# Reading a nanobody interface on a NifB/NifX-related protein

The surface covered by this nanobody included the target's amino terminus, a nearby loop, and the ends of two helices with the loops that followed them. It offered acidic side chains, exposed backbone and small glycines. The target was a bacterial protein related to the nitrogenase molybdenum-iron cofactor biosynthesis proteins NifB and NifX.

Target sequence: MKIAIPLVHGKLSQHFGHCEEFVLLEIGADNKSIAGKSLHQPPAHEPGVLPRWLGELGADVIIAGGMGRRAQDLFTDNGIKVVVGAAAEAPEKLVTDYLQNTLVVGENYCDH

Starting nanobody: EVQLVESGGGLVQAGGSLRLSCVASGITISGNRMAWYRQPPGNERDWVATIFGSKTFYADSVKGRFTVSRDNAKNTLYLQMNSLEPEDTATYYCWDNPNMIWGQGTLVTVSS

All structures and outcomes here came from computed models, and none was measured. Numbering ran sequentially along each chain, without an antibody numbering scheme. Every mutation was in the nanobody, and each mutant was compared with its parent, the best design up to that point.

## Arg33Glu/Phe52Thr/Phe57Gly

Arg33, in the binding loop CDR1, formed a salt bridge with target Asp60 and hydrogen bonds to the backbone of target Ala59, Asn78 and Gly79. In CDR2, Phe52 rested on target Gly79, and Phe57 on target Gly55, Glu56 and Asn78.

The nanobody with Arg33Glu/Phe52Thr/Phe57Gly was a weaker predicted binder than the parent and had no reliable placement. Glutamate could have repelled Asp60, but two aromatic rings disappeared at the same time.

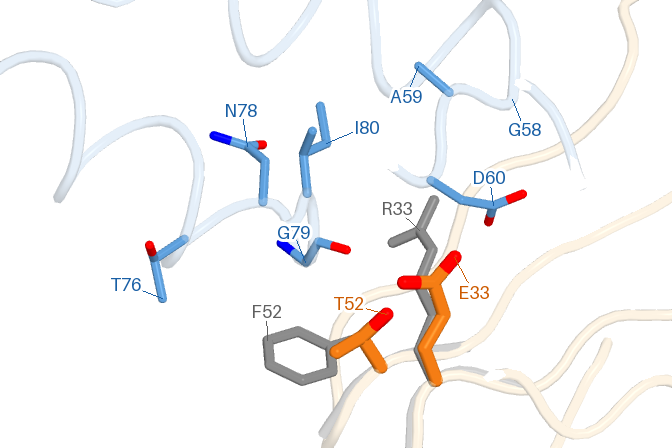
Arg33Glu and Phe52Thr are overlaid on the parent's pose near target Asp60 and Gly79, with old side chains gray, new ones orange and target residues blue. Here and below, any dashes link polar atoms that lie close in one sampled model; the text follows the consensus of the predictions, so the two can differ.

## Arg33Ser/Phe57Thr/Asn97Ile

This mutant shortened Arg33 and Phe57 and replaced Asn97, a CDR3 residue that only grazed target Met1 and Asp60.

In our computational screen, the combination was predicted to weaken binding. Its position on the target became uncertain. Serine lacked arginine's reach and charge, one of several possible causes.

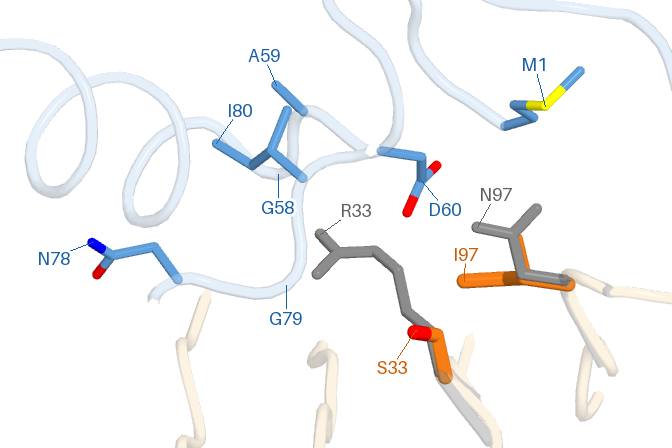
Arg33Ser and Asn97Ile are overlaid on the parent's pose near target Met1, Asp60 and Gly79.

## Phe52Leu/Trp95His/Asn97Pro

Phe52 covered target Gly79, while in CDR3 Trp95 lay against target Met1 and Asn97 made only glancing contact.

Set against the parent, the mutant came out worse in the calculations, with no dependable binding mode. Less ring surface or a proline-constrained CDR3 could each have contributed.

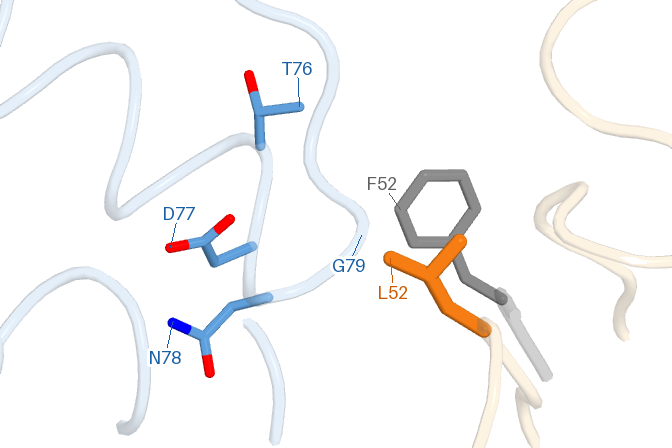
Phe52Leu is shown near target Asp77, Asn78 and Gly79.

## Phe57Trp

This single mutation enlarged the ring lying across target Gly55, Glu56 and Asn78.

Our calculations indicated that Phe57Trp disfavored complex formation, and no convincing arrangement emerged. Aromatic character alone was therefore insufficient. Glycine lets a flat ring approach the backbone closely, and that fit may have depended on phenylalanine's particular shape.

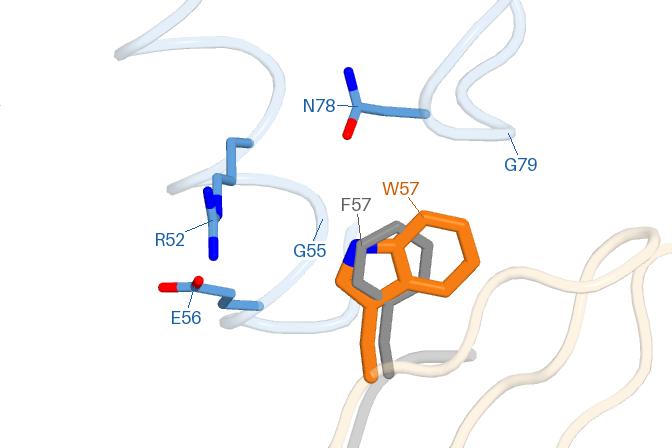
Phe57Trp is shown near target Gly55, Glu56 and Asn78.

## Lys55Tyr/Phe57Gln

Lys55 in CDR2 leaned against target Asp77 and Asn78, beside the patch covered by Phe57.

With Lys55Tyr/Phe57Gln, the nanobody was a weaker predicted hit and could not be placed with confidence. It had lost both a positive charge near an aspartate and a nonpolar ring, and either might have mattered.

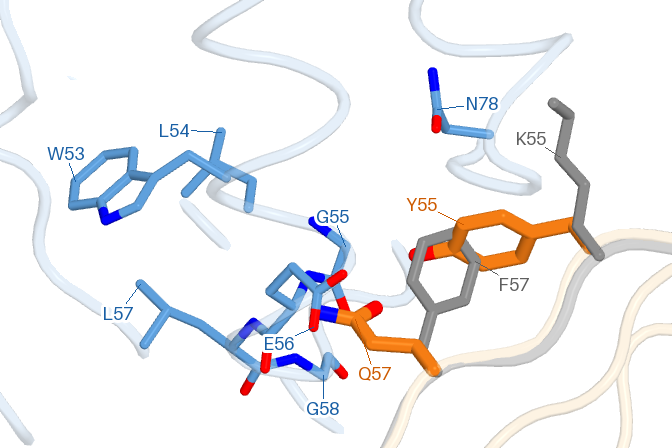
Phe57Gln and Lys55Tyr are overlaid on the parent's pose near target Gly55, Glu56 and Asn78.

## Lys55Asn/Phe57Ile

The same two residues, which both touched target Asn78, became a short amide and a branched hydrocarbon.

The screen predicted weaker binding and gave no trustworthy pose. Isoleucine preserved hydrophobicity but perhaps lacked the flat face needed, although Lys55Asn confounded that reading.

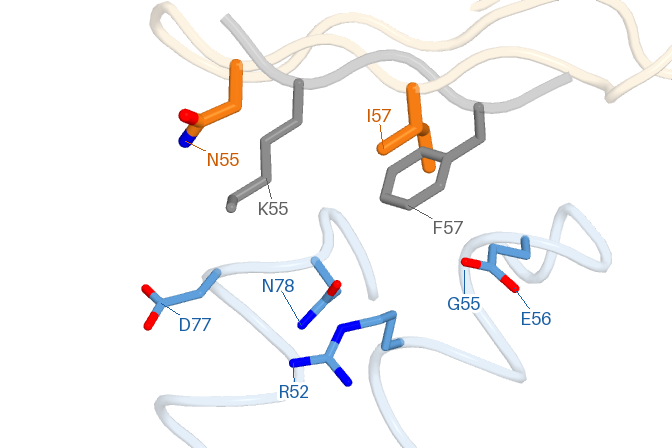
Phe57Ile and Lys55Asn are shown near target Gly55, Glu56, Asp77 and Asn78.

## Arg33Ser/Lys55Arg

Here Arg33, the partner of target Asp60, was shortened, while Lys55, beside target Asp77, became the other strongly basic residue.

The computed comparison favored the parent, and the mutant's placement was unresolved. Keeping a charge at 55 evidently did not suffice when position 33 was serine.

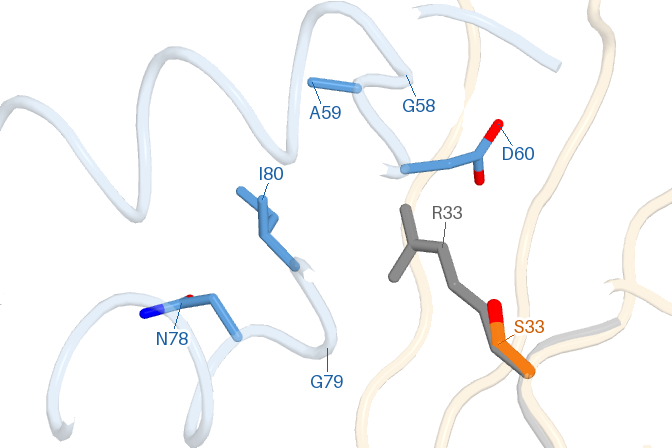
Arg33Ser is overlaid on the parent's pose near target Ala59, Asp60 and Gly79.

## Phe57Lys/Met100Gln

Phe57 touched target Glu56 and its surroundings. Met100, in CDR3, lay against target Asn31 and hydrogen-bonded to it through its own backbone.

Our calculations indicated that the pair disfavored association, leaving no credible pose. Lysine might in principle have paired with Glu56, but both mutations gave up nonpolar surface, a plausible cost.

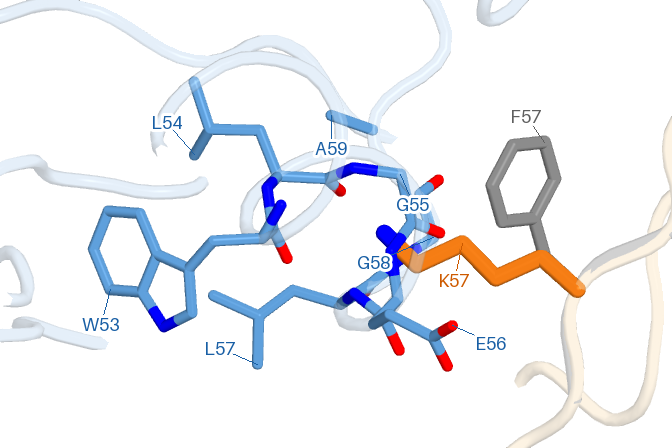
Phe57Lys is overlaid on the parent's pose near target Gly55, Glu56 and Gly58.

## Phe57Ile/Trp95Tyr

These mutations replaced the rings that rested on target Gly55 and Glu56 (Phe57) and on target Met1 (Trp95).

The mutant was a weaker predicted binder, again without a well-defined position. Since every mutant lacking Phe57 had fared this way, that loss was the likelier cause, though tyrosine's effect was not isolated.

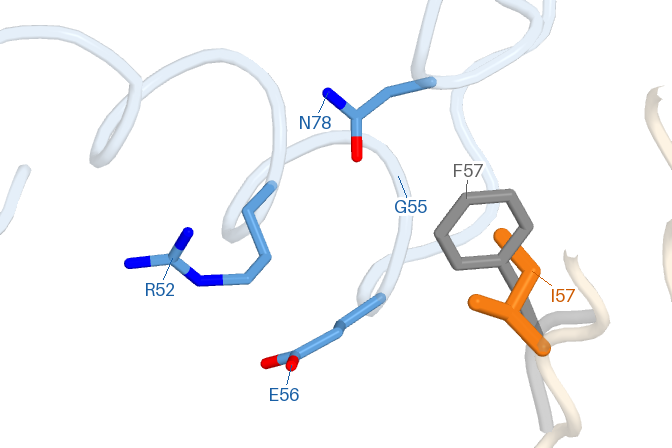
Phe57Ile is shown near target Gly55, Glu56 and Asn78.

## Arg33Leu/Phe52Trp

Arg33 and Phe52 both touched target Gly79, with Arg33 also supplying hydrogen bonds and a salt bridge.

In the screen, Arg33Leu/Phe52Trp was predicted to weaken binding, and its orientation was uncertain. Leucine's side chain could not donate hydrogen bonds, and tryptophan may have crowded the site.

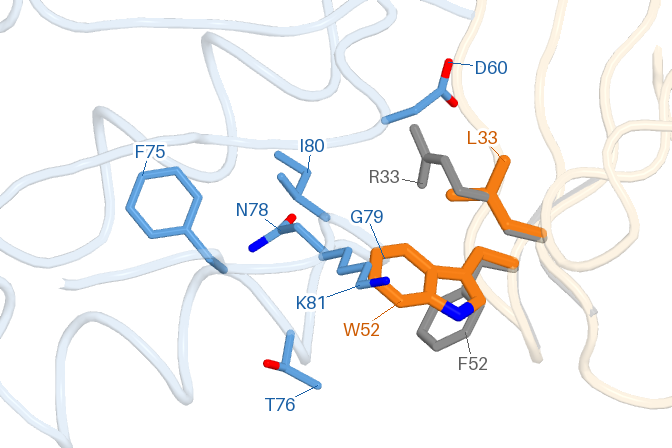
Arg33Leu and Phe52Trp are overlaid on the parent's pose near target Asp60, Asn78 and Gly79.

## Arg33Val

Valine alone replaced the arginine linking target Asp60 and the backbone of target Ala59, Asn78 and Gly79.

Relative to the parent, the computed result was worse, with no reliable complex. This isolated position 33 as important, probably because a short nonpolar group left the carboxylate and backbone oxygens without a partner.

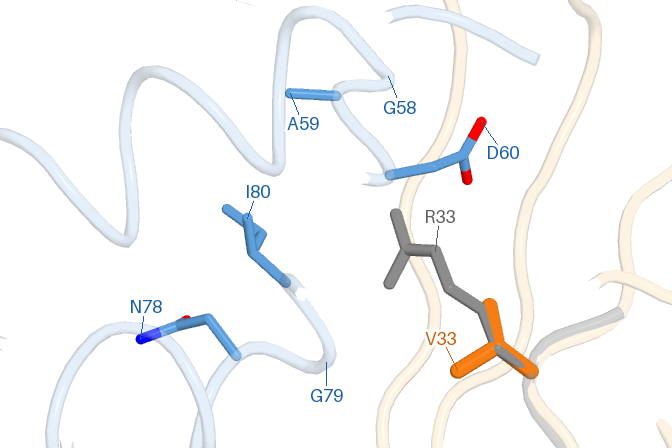
Arg33Val is overlaid on the parent's pose near target Ala59, Asp60, Asn78 and Gly79.

## Tyr58Arg/Trp95Phe

Tyr58 in CDR2 only brushed target Glu56, while Trp95 rested on target Met1.

Our calculations indicated that this pair strongly favored complex formation, and it became the parent. Phe95 kept the Met1 contact, and the nanobody's Asn97 now pressed against target Asp60. Arg58 still scarcely reached Glu56. Longer-range attraction to that glutamate was conceivable, but the contacts did not explain so large a gain, and neither mutation was tested alone.

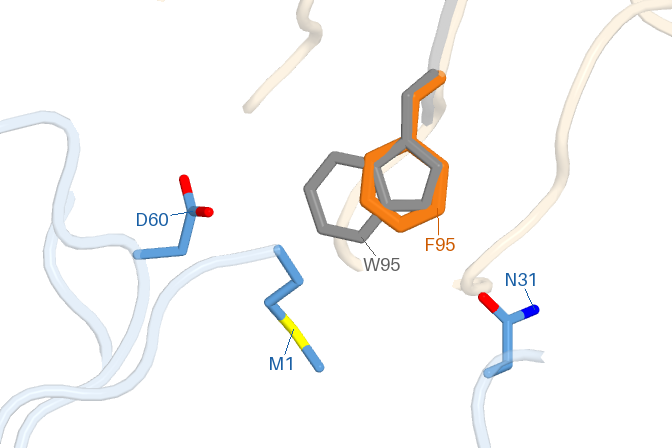
Trp95Phe is shown near target Met1, Asn31 and Asp60.

## Lys55Gln/Phe57Leu

In the new parent, Lys55 touched target Asp77 and hydrogen-bonded to its backbone. Phe57 still covered target Gly55, Glu56 and Asn78.

The nanobody with Lys55Gln/Phe57Leu was a far weaker predicted hit and lacked a convincing pose. Leucine may have been another poor match for the ring's shape, though the lysine's charge was lost too.

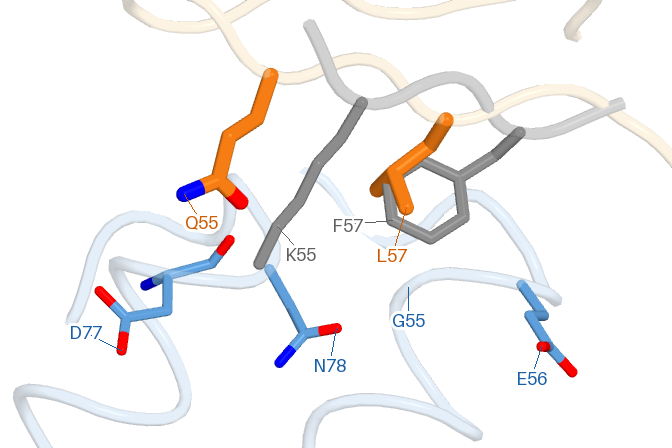
Phe57Leu and Lys55Gln are shown near target Gly55, Glu56, Asp77 and Asn78.

## Asn32Leu/Gly53Lys/Phe95Trp

Neither Asn32 in CDR1 nor Gly53 in CDR2 made sustained contact with the target. Phe95, lying against target Met1, reverted to tryptophan.

In our screen, the trio was predicted to strengthen binding, and all three were carried forward. Trp95 touched both Met1 and target Asp60, while Asn97 lost its Asp60 contact and Lys55 kept only its hydrogen bond to target Asp77. Leu32 and Lys53 still had no persistent partner. The larger ring, altered loop shape or added positive charge could each have helped.

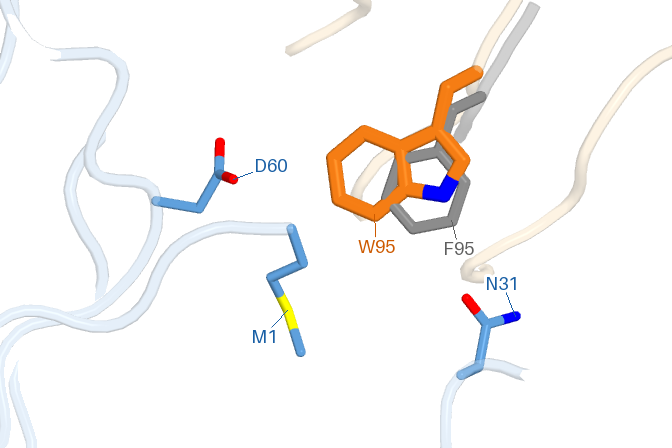
Phe95Trp is shown near target Met1, Asn31 and Asp60.

## Lys55Arg/Met100Glu

Lys55 hydrogen-bonded to the backbone of target Asp77. Met100 now lay against target Met1 as well as Asn31.

Against the parent, the computed outcome was much worse, and the pose became unreliable. Placing a carboxylate against methionine may have been costly, but arginine's bulkier tip could not be excluded as a cause.

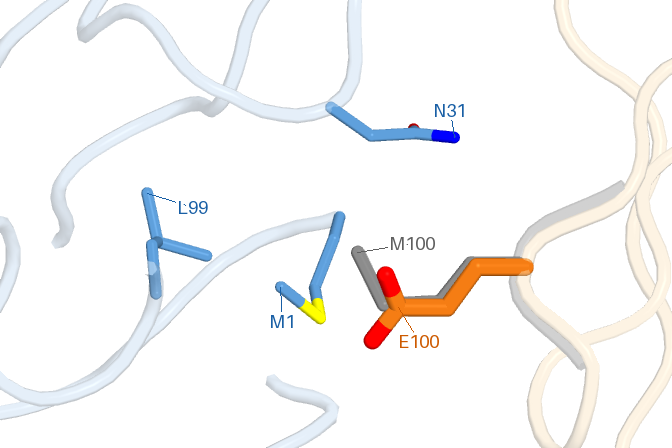
Met100Glu is overlaid on the parent's pose near target Met1, Asn31 and Leu99.

## Lys55Gln/Arg58His

This mutant replaced Lys55, with its bond to the backbone of target Asp77, and Arg58, at the fringe of target Glu56.

Our calculations indicated that the pair disfavored complex formation. Gln55 lost the hydrogen bond and only skimmed target Arg52, Asp77 and Asn78, while His58 remained marginal to Glu56. The missing bond and reduced positive charge were plausible causes. A pose survived here, which pointed toward Phe57Leu in the earlier Lys55Gln mutant's loss of placement, although the parents differed.

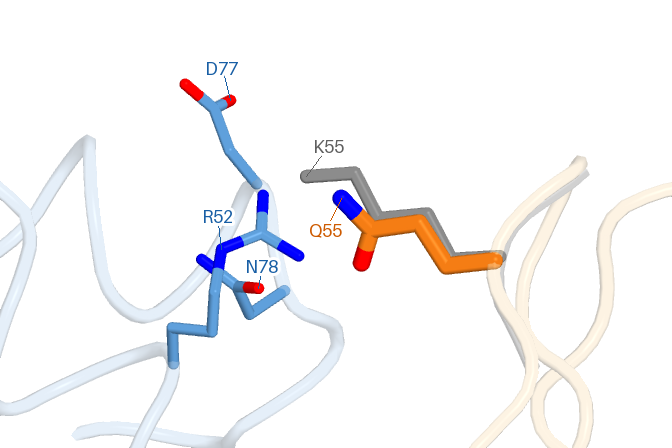
Lys55Gln is shown near target Arg52, Asp77 and Asn78.

## Arg33Lys

Arg33 still paired with target Asp60 and bonded to the backbone of target Ala59, Asn78 and Gly79.

The nanobody with Arg33Lys was a stronger predicted binder, and the mutation was kept. Lys33 retained the salt bridge and the bonds to Ala59 and Gly79, but not Asn78. Elsewhere, Lys55 gained a hydrogen bond to target Asn78, Phe52 reached target Asp77, and Trp102 lost its hydrogen bond to target Asn31. Unlike the other replacements at 33, lysine preserved a long, positive side chain, and its smaller tip may have let CDR2 settle closer.

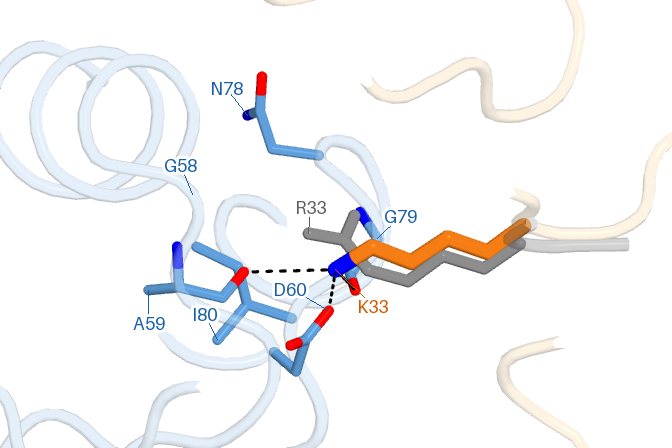
Arg33Lys is shown near target Ala59, Asp60, Asn78 and Gly79.

## What the target asked of a binder

The best design carried Asn32Leu/Arg33Lys/Gly53Lys/Tyr58Arg. Its modelled interface was confident, and its predicted binding was far better than the starting nanobody's.

Final nanobody: EVQLVESGGGLVQAGGSLRLSCVASGITISGLKMAWYRQPPGNERDWVATIFKSKTFRADSVKGRFTVSRDNAKNTLYLQMNSLEPEDTATYYCWDNPNMIWGQGTLVTVSS

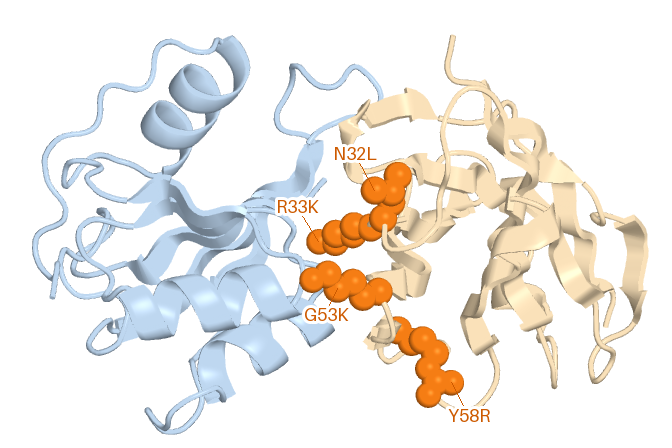
The whole final complex is shown with the target pale blue, the nanobody pale orange and side chains differing from the start as orange spheres.

The predictions favored a long, positive side chain at nanobody position 33, preferably lysine, to serve target Asp60 and the nearby backbone. They also favored phenylalanine at 57, over target Gly55 and Glu56. Single mutations supported both preferences.

Evidence elsewhere came from combinations. It favored Lys55 bonding to target Asp77 and Asn78, Phe52 over target Gly79, and tryptophan or phenylalanine at 95 with Met100 against target Met1. Leu32, Lys53 and Arg58 accompanied gains without individual credit. The nanobody's framework also contributed, untested by mutation: Trp47 lay against target Lys2 and Glu56 through Gly58, Tyr37 bonded to the backbone of target Met1, and Arg45 and Trp102 met target Ala29.

The predictions argued against acidic, short or nonpolar residues at 33 and every replacement tried at 57, including the larger tryptophan. More tentatively, they discouraged replacing Phe52 or Lys55, or making position 100 polar or acidic.